A surface that mixes hydrophobic and charged side chains poses a chemical problem: a binder must cover the oily parts without stripping water from charges it cannot pair. The site here, a helix and its flanking loops on a DUF6455 domain-containing protein from Celeribacter, was such a surface. All structures and changes in binding described below were predicted, not measured.

The target sequence: MTKFGTFDTHAGLVERMASALGADLEEARQRGDGPTEEEARARVYRCISCTEPELCVKFLDAMRETGVPARAAPPYCRNKTDLERLASG

The starting minibinder, 92 residues long: QTPEERELMIKNLALSLDIFMIPVKKTKRLLKKAEKEGNIKLYKRIKKVFTEMTYLYQDFWAMSEVDKSDFKEFLRKLDKLFSKILKIAASN

The two are predicted to dock like this:
Amino acid sequence: MTKFGTFDTHAGLVERMASALGADLEEARQRGDGPTEEEARARVYRCISCTEPELCVKFLDAMRETGVPARAAPPYCRNKTDLERLASG
Amino acid sequence: QTPEERELMIKNLALSLDIFMIPVKKTKRLLKKAEKEGNIKLYKRIKKVFTEMTYLYQDFWAMSEVDKSDFKEFLRKLDKLFSKILKIAASN
Repeated sequence: MTKFGTFDTHAGLVERMASALGADLEEARQRGDGPTEEEARARVYRCISCTEPELCVKFLDAMRETGVPARAAPPYCRNKTDLERLASG
Repeated sequence: QTPEERELMIKNLALSLDIFMIPVKKTKRLLKKAEKEGNIKLYKRIKKVFTEMTYLYQDFWAMSEVDKSDFKEFLRKLDKLFSKILKIAASN
């Protein structure tokens, strides 16, 4: 059974969460407006520390189904403040 | 927040998702039907309330402390908004 906790898995969740909030991390990086590699890595490690990855996936799937941007990240998200700031910028 | 309160919050968030997806899926079918029929006015009216319903869900998930009373209020409001969507669809 595959476990959450890999770097690539959580990098994907960070990107999905940013996208759900209305930000596109890959597009911003391509424009030169993205985070430093250190900032990007820090986001992934904070996400790895999350105790609720399965609940996170459920939230992200729901937002994808609605097609409505999320106005806030879930309260358990270790990147909530950071990603909300990015999306509002 | 006690460990028991945090556990209840997590359970309510998980359950709220499953419940929320029911009207989401039904509303998406109504939106697709309106789009297919070229009924732009109906589509926009349903989409507006659907967006409000989605914001209700997001606001519920944004709560840092969620108890049984909060969950019951979420369910009441969700039902009210979904009923409004159904009334809009039926009136056209």

The binder's first helix ran along the target from Glu52 to Thr66. Its second helix met the target's Phe59, Met63 and Thr66 and the loop carrying Val68 and Arg71. Each mutant was made from the best design so far, the baseline, and compared with it.

The first mutant changed phenylalanine 20 to aspartate and phenylalanine 50 to arginine, and was predicted to lose a great deal of affinity. The two rings, one from each interface helix, had rested against the target's Thr66. The mutant could not be placed reliably on the target, so its contacts were unknown. Charges were plausibly poor substitutes for a hydrophobic cover, and neither swap was kept.

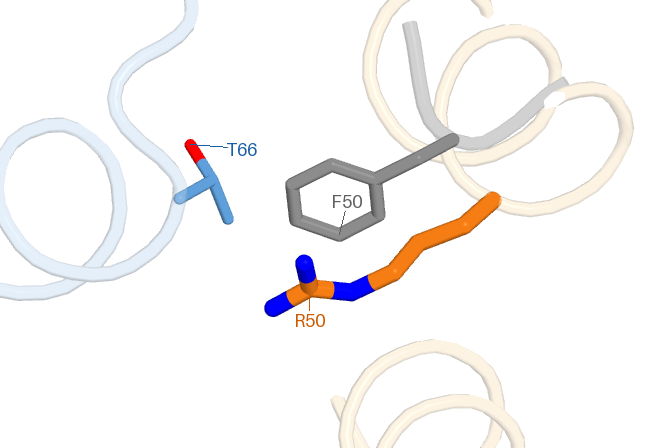
Phenylalanine 50 to arginine beside the target's Thr66, with the old side chain gray, the new one orange and the target blue. The close-ups each come from a single predicted structure, whose polar contacts are dashed; the text follows the consensus of the predictions, so the two can differ.

With alanine 14 to glutamate and aspartate 18 to glutamate, both in the first helix, the baseline was expected to be matched as a binder. Ala14 had only grazed the target's Leu55, whereas Glu14 lay against it and formed a salt bridge with the target's Lys58. Position 18 lost its faint contact with that lysine. Exposed ion pairs often barely repay the water they displace, which may explain the tie. The baseline stayed.

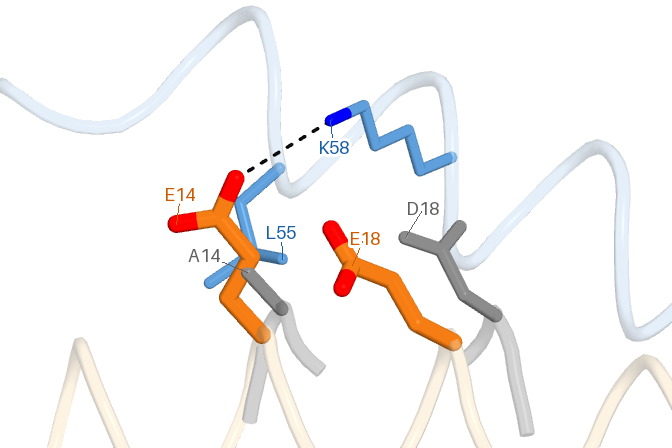
Alanine 14 to glutamate and aspartate 18 to glutamate, with the target's Leu55 and Lys58.

For leucine 17 to tyrosine with tyrosine 55 to isoleucine, the computed comparison with the baseline read better. Leu17 had reached only the target's Lys58, while Tyr17 extended to Asp61 and Ala62. On the second helix, Ile55 kept the target's Arg71 but gave up Val68. Elsewhere, the binder's Arg6, Ala14 and Phe20 picked up the target's Glu52, Lys58 and Ala62, respectively. Broader coverage of the target helix may have outweighed the loss at the loop. Both swaps entered the baseline.

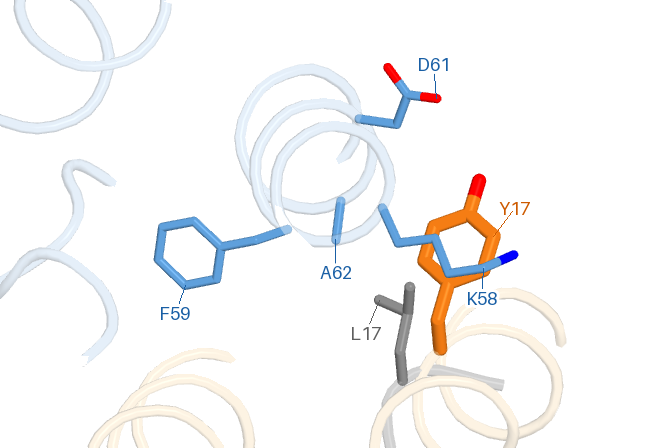
Leucine 17 to tyrosine, with the target's Lys58, Phe59, Asp61 and Ala62.

The mutant carrying tyrosine 17 to threonine and serine 64 to tryptophan was predicted to keep the baseline's affinity. Thr17 retained only the target's Lys58, but Trp64, in a binder loop, settled on the target's Pro75, which serine had merely brushed. The binder's Asp18 also paired with Lys58. Either gains offset losses or the ring at 17 mattered less than its contacts suggested. Neither swap was adopted.

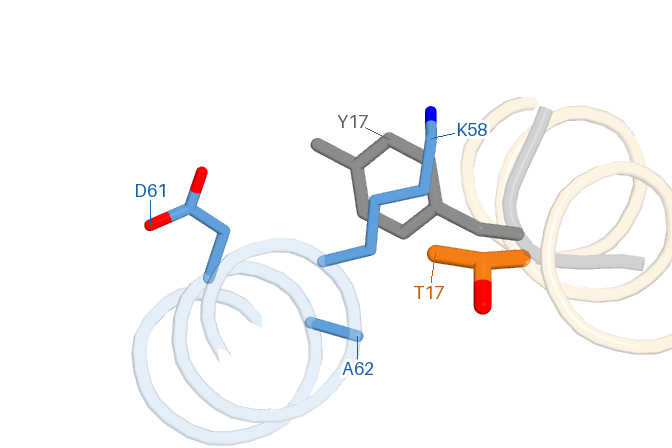
Tyrosine 17 to threonine, with the target's Lys58, Asp61 and Ala62.

When leucine 13 to valine was combined with phenylalanine 50 to aspartate, the baseline remained by far the better predicted binder. The shorter Val13 scarcely reached the target's Leu55, and Asp50 let go of the target's Thr66. The binder's Lys28 also lost its hydrogen bond to the target backbone at Glu65. Both swaps removed hydrophobic packing, a likely cause of the decline, although their shares could not be separated.

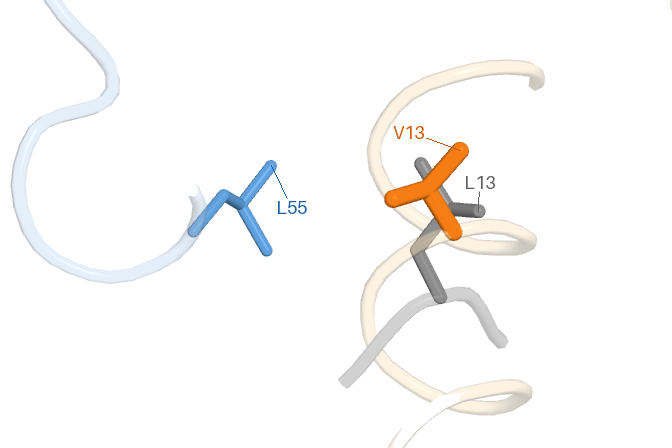
Leucine 13 to valine, with the target's Leu55.

Set against the baseline, alanine 14 to serine with tyrosine 17 to phenylalanine was computed to be equivalent. Ser14 exchanged packing against the target's Lys58 for a hydrogen bond to it. Phe17 covered the target's Lys58, Asp61 and Ala62 just as tyrosine had, suggesting that the ring supplied those contacts with little help from the hydroxyl. The baseline was unchanged.

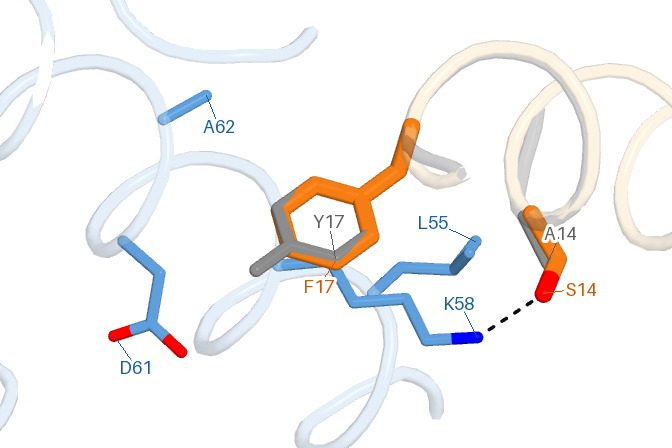
Tyrosine 17 to phenylalanine and alanine 14 to serine, with the target's Leu55, Lys58, Asp61 and Ala62.

A mutant with tyrosine 17 to glutamate and aspartate 59 to glutamine was expected to lose affinity heavily. Neither new side chain held a stable contact, though Asp59, on the second helix, had only skimmed the target's Arg71 in this baseline. The binder's Arg6 and Ala14 also parted from the target's Glu52 and Lys58. A carboxylate at 17 may have been repelled by the target's Asp61, a penalty that neutral threonine would have escaped. Both swaps were dropped.

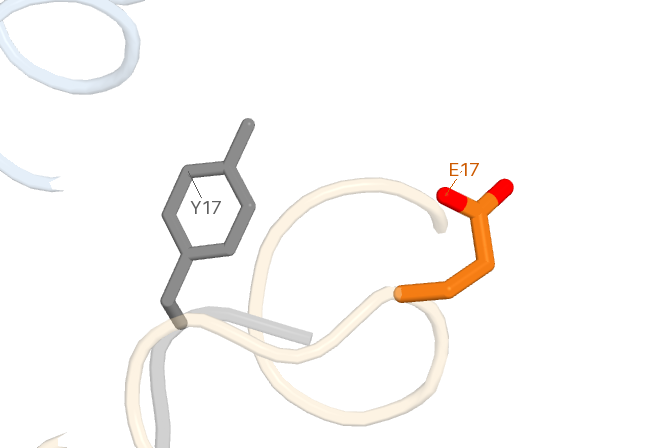
Tyrosine 17 to glutamate, with the old binder laid onto the new pose and no target residue near enough to draw.

With isoleucine 55 to tyrosine and serine 64 to glutamate, the baseline was predicted to be outperformed. The restored Tyr55 regained the target's Val68 and added a backbone hydrogen bond with Arg71, while Glu64 leaned on the target's Pro75. The binder's Thr54 reached the target's Met63, and its Gln58 gained a hydrogen bond to Arg71. The second helix seemed better seated, though neither swap could take sole credit. This mutant became the baseline.

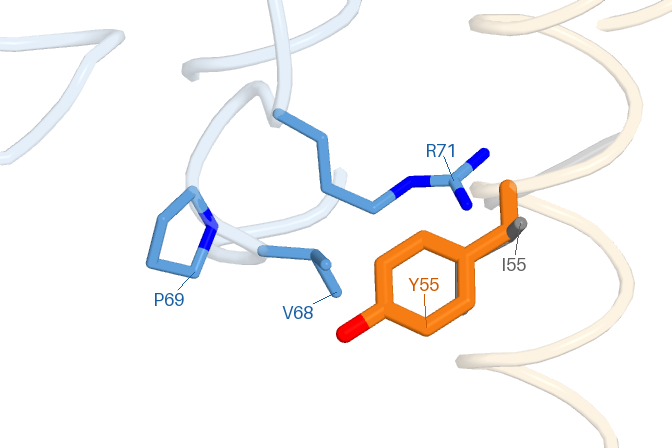
Isoleucine 55 to tyrosine, with the target's Val68, Pro69 and Arg71.

For valine 24 to arginine with lysine 28 to tyrosine, both in the first helix, the computed verdict was far worse. Val24 had fitted against the target's Glu65 and Thr66, and Lys28 had engaged both the charge and the backbone of Glu65. Arg24 instead hydrogen-bonded to the target backbone at Ala62 and Arg64, and Tyr28 hardly met Glu65. The binder's Phe20 and Thr54 came off Thr66. New contacts apparently could not repay the lost salt bridge and packing, and the baseline stood.

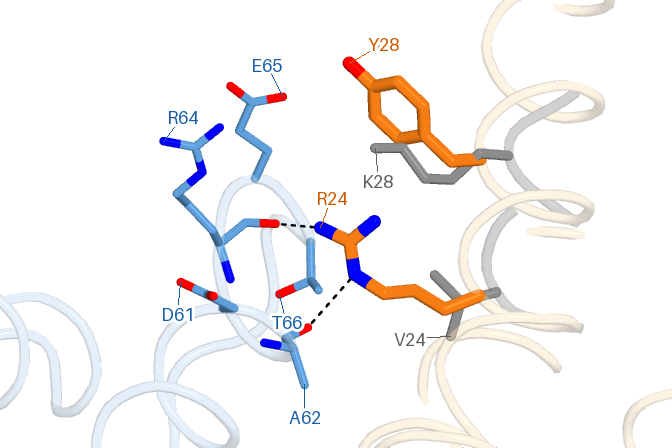
Valine 24 to arginine and lysine 28 to tyrosine, with the target's Ala62, Arg64, Glu65 and Thr66.

The mutant pairing phenylalanine 20 to glutamine with tyrosine 55 to phenylalanine was predicted to lose much of its affinity. Gln20 left the target's Ala62 and Thr66, and Phe55 kept only its packing against the target's Arg71. The binder's Tyr17 found hydrogen bonds to the target backbone, but it and the binder's Leu13 and Met21 all lost packing. As in the first mutant, a polar residue at 20 accompanied a large decline, suggesting a need for hydrophobic bulk there. Neither swap was retained.

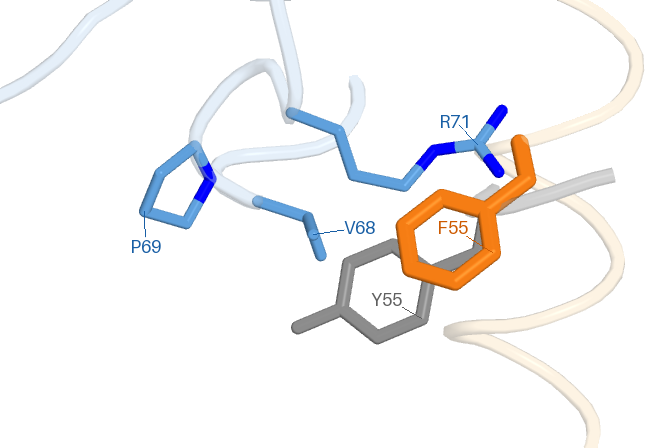
Tyrosine 55 to phenylalanine, with the target's Val68, Pro69 and Arg71.

With tryptophan 61 to glutamine alone, the baseline was expected to be surpassed as a binder. On the second helix, Trp61 had touched the target's Leu55, Lys58 and Phe59, whereas Gln61 touched only Phe59. The gain belonged to this swap, but the contacts did not explain it. Perhaps the bulky indole had fitted with some strain. Gln61 was carried forward.

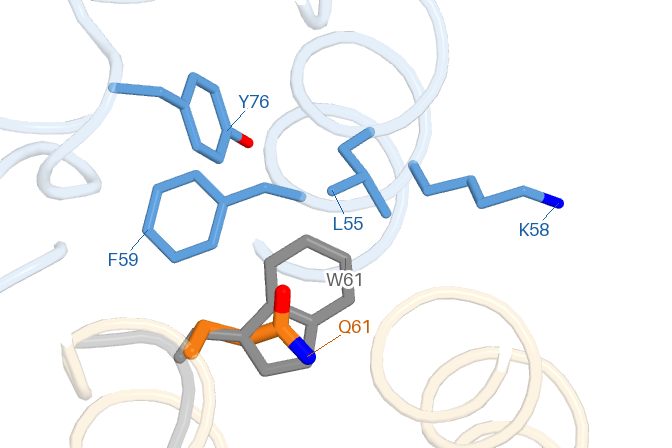
Tryptophan 61 to glutamine, with the target's Leu55, Lys58, Phe59 and Tyr76.

Compared with that baseline, glutamine 58 to aspartate was computed to be equivalent. Gln58 had lain against the target's Met63 and Ala70 and hydrogen-bonded to its backbone at Pro69 and Arg71. Asp58 lay against Phe59 and Ala70 and bonded to the backbone at Arg71 and Ala72. One polar grip on the loop seemed to substitute for another, despite lost contacts at the binder's Tyr55 and Tyr57. Gln58 stayed.

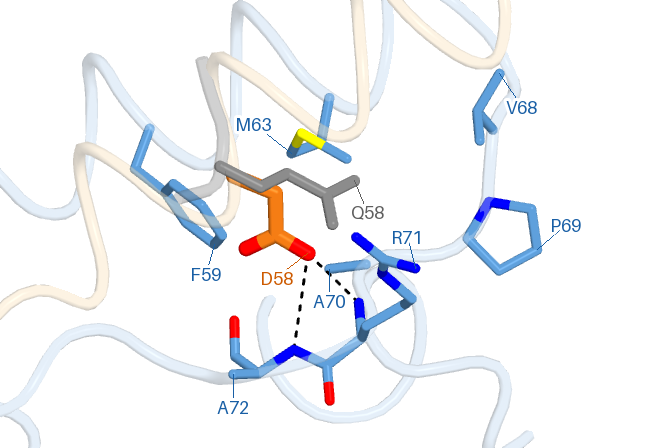
Glutamine 58 to aspartate, with the target's Phe59, Met63 and loop from Val68 to Ala72.

The leucine 81 to tyrosine mutant was predicted to keep the baseline's affinity. This position lay on the binder's third helix, where neither side chain made lasting contact with the target, which probably accounted for the tie. Leu81 was retained.

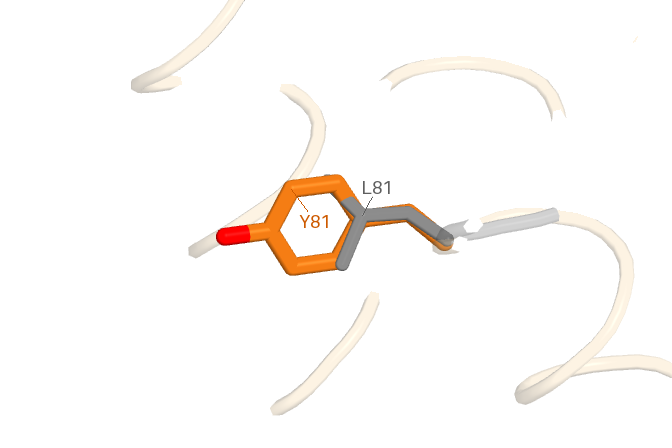
Leucine 81 to tyrosine, with no target residue close enough to draw.

With arginine 6 to aspartate, the baseline was expected to be matched. Arg6, early in the first helix, had formed a salt bridge with the target's Glu52, while Asp6 found no steady partner. The binder's Glu64 meanwhile regained the target's Pro75. Tolerance of a charge reversal suggested that this outlying bridge contributed little. The swap was not kept.

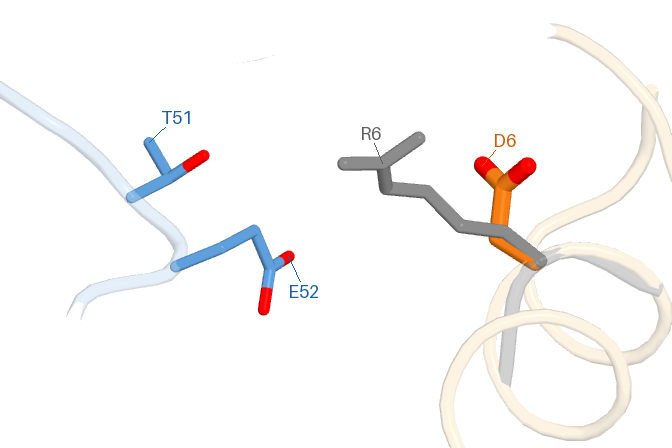
Arginine 6 to aspartate, with the target's Thr51 and Glu52.

For isoleucine 10 to arginine with glutamine 61 to tryptophan, the computed comparison read worse. Ile10, on the first helix, had covered the target's Glu52 and Leu55; Arg10 formed a salt bridge with the former but abandoned the latter. Trp61 again reached Leu55 as well as Phe59. Because tryptophan had already fared worse than glutamine there, the decline could not be pinned on Arg10. The baseline held.

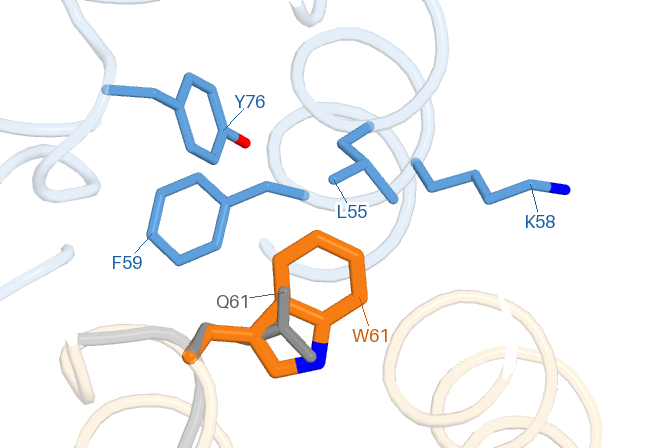
Glutamine 61 to tryptophan, with the target's Leu55, Lys58, Phe59 and Tyr76.

The aspartate 18 to isoleucine mutant was predicted to retain the baseline's affinity. Asp18 had made only glancing contact with the target's Lys58, and Ile18 made none that persisted, so there was apparently little to lose. Asp18 remained.

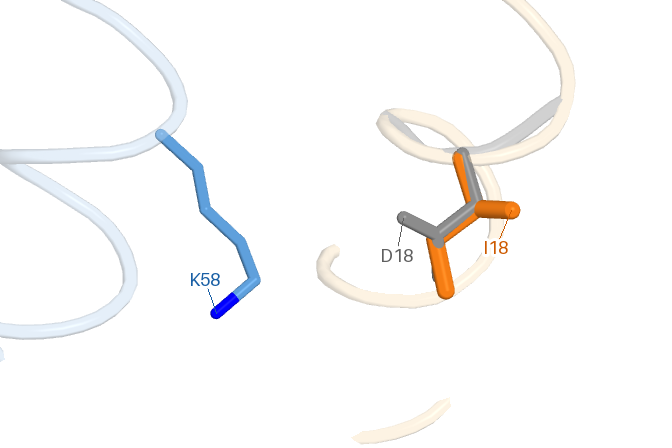
Aspartate 18 to isoleucine, with the target's Lys58.

The best design overall carried leucine 17 to tyrosine, tryptophan 61 to glutamine and serine 64 to glutamate. It was predicted to bind far better than the start, with a confidently modelled interface.

Its sequence: QTPEERELMIKNLALSYDIFMIPVKKTKRLLKKAEKEGNIKLYKRIKKVFTEMTYLYQDFQAMEEVDKSDFKEFLRKLDKLFSKILKIAASN

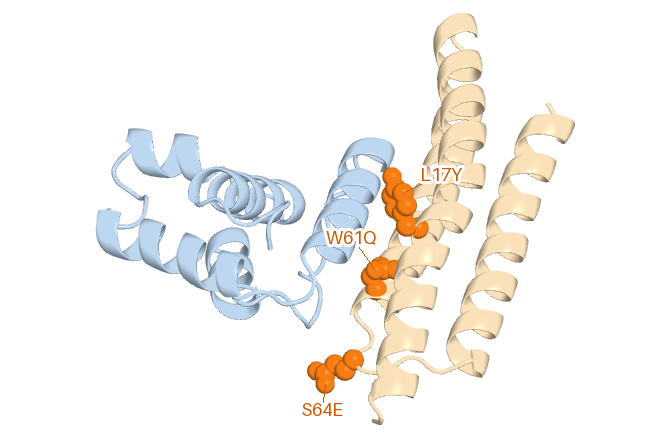
The final complex, with the target pale blue, the binder pale orange and the side chains that differ from the start as orange spheres.

Taken together, the predictions favored hydrophobic cover along the target helix: the binder's Ile10 and Leu13 on the target's Leu55, and its Phe20, Met21, Val24 and Phe50 around the target's Ala62 and Thr66. An aromatic ring at binder position 17 gave the widest coverage there, although threonine was tolerated alongside Trp64. At the target loop, they favored the binder's Tyr55 against Val68 and Arg71, and a polar side chain at 58 able to bond to the backbone. Glutamine was preferred to tryptophan at binder position 61, while the contribution of Glu64 was never isolated.

Among charge pairs, the binder's Lys28 with the target's Glu65 looked worth preserving, whereas adding a salt bridge at binder position 14 or removing one at 6 left predicted binding about the same. The swaps to avoid, with the caution that each was tried alongside another, were polar or charged residues at 20, 24 and 50, an acid at 17, a shorter side chain at 13 and the loss of lysine at 28.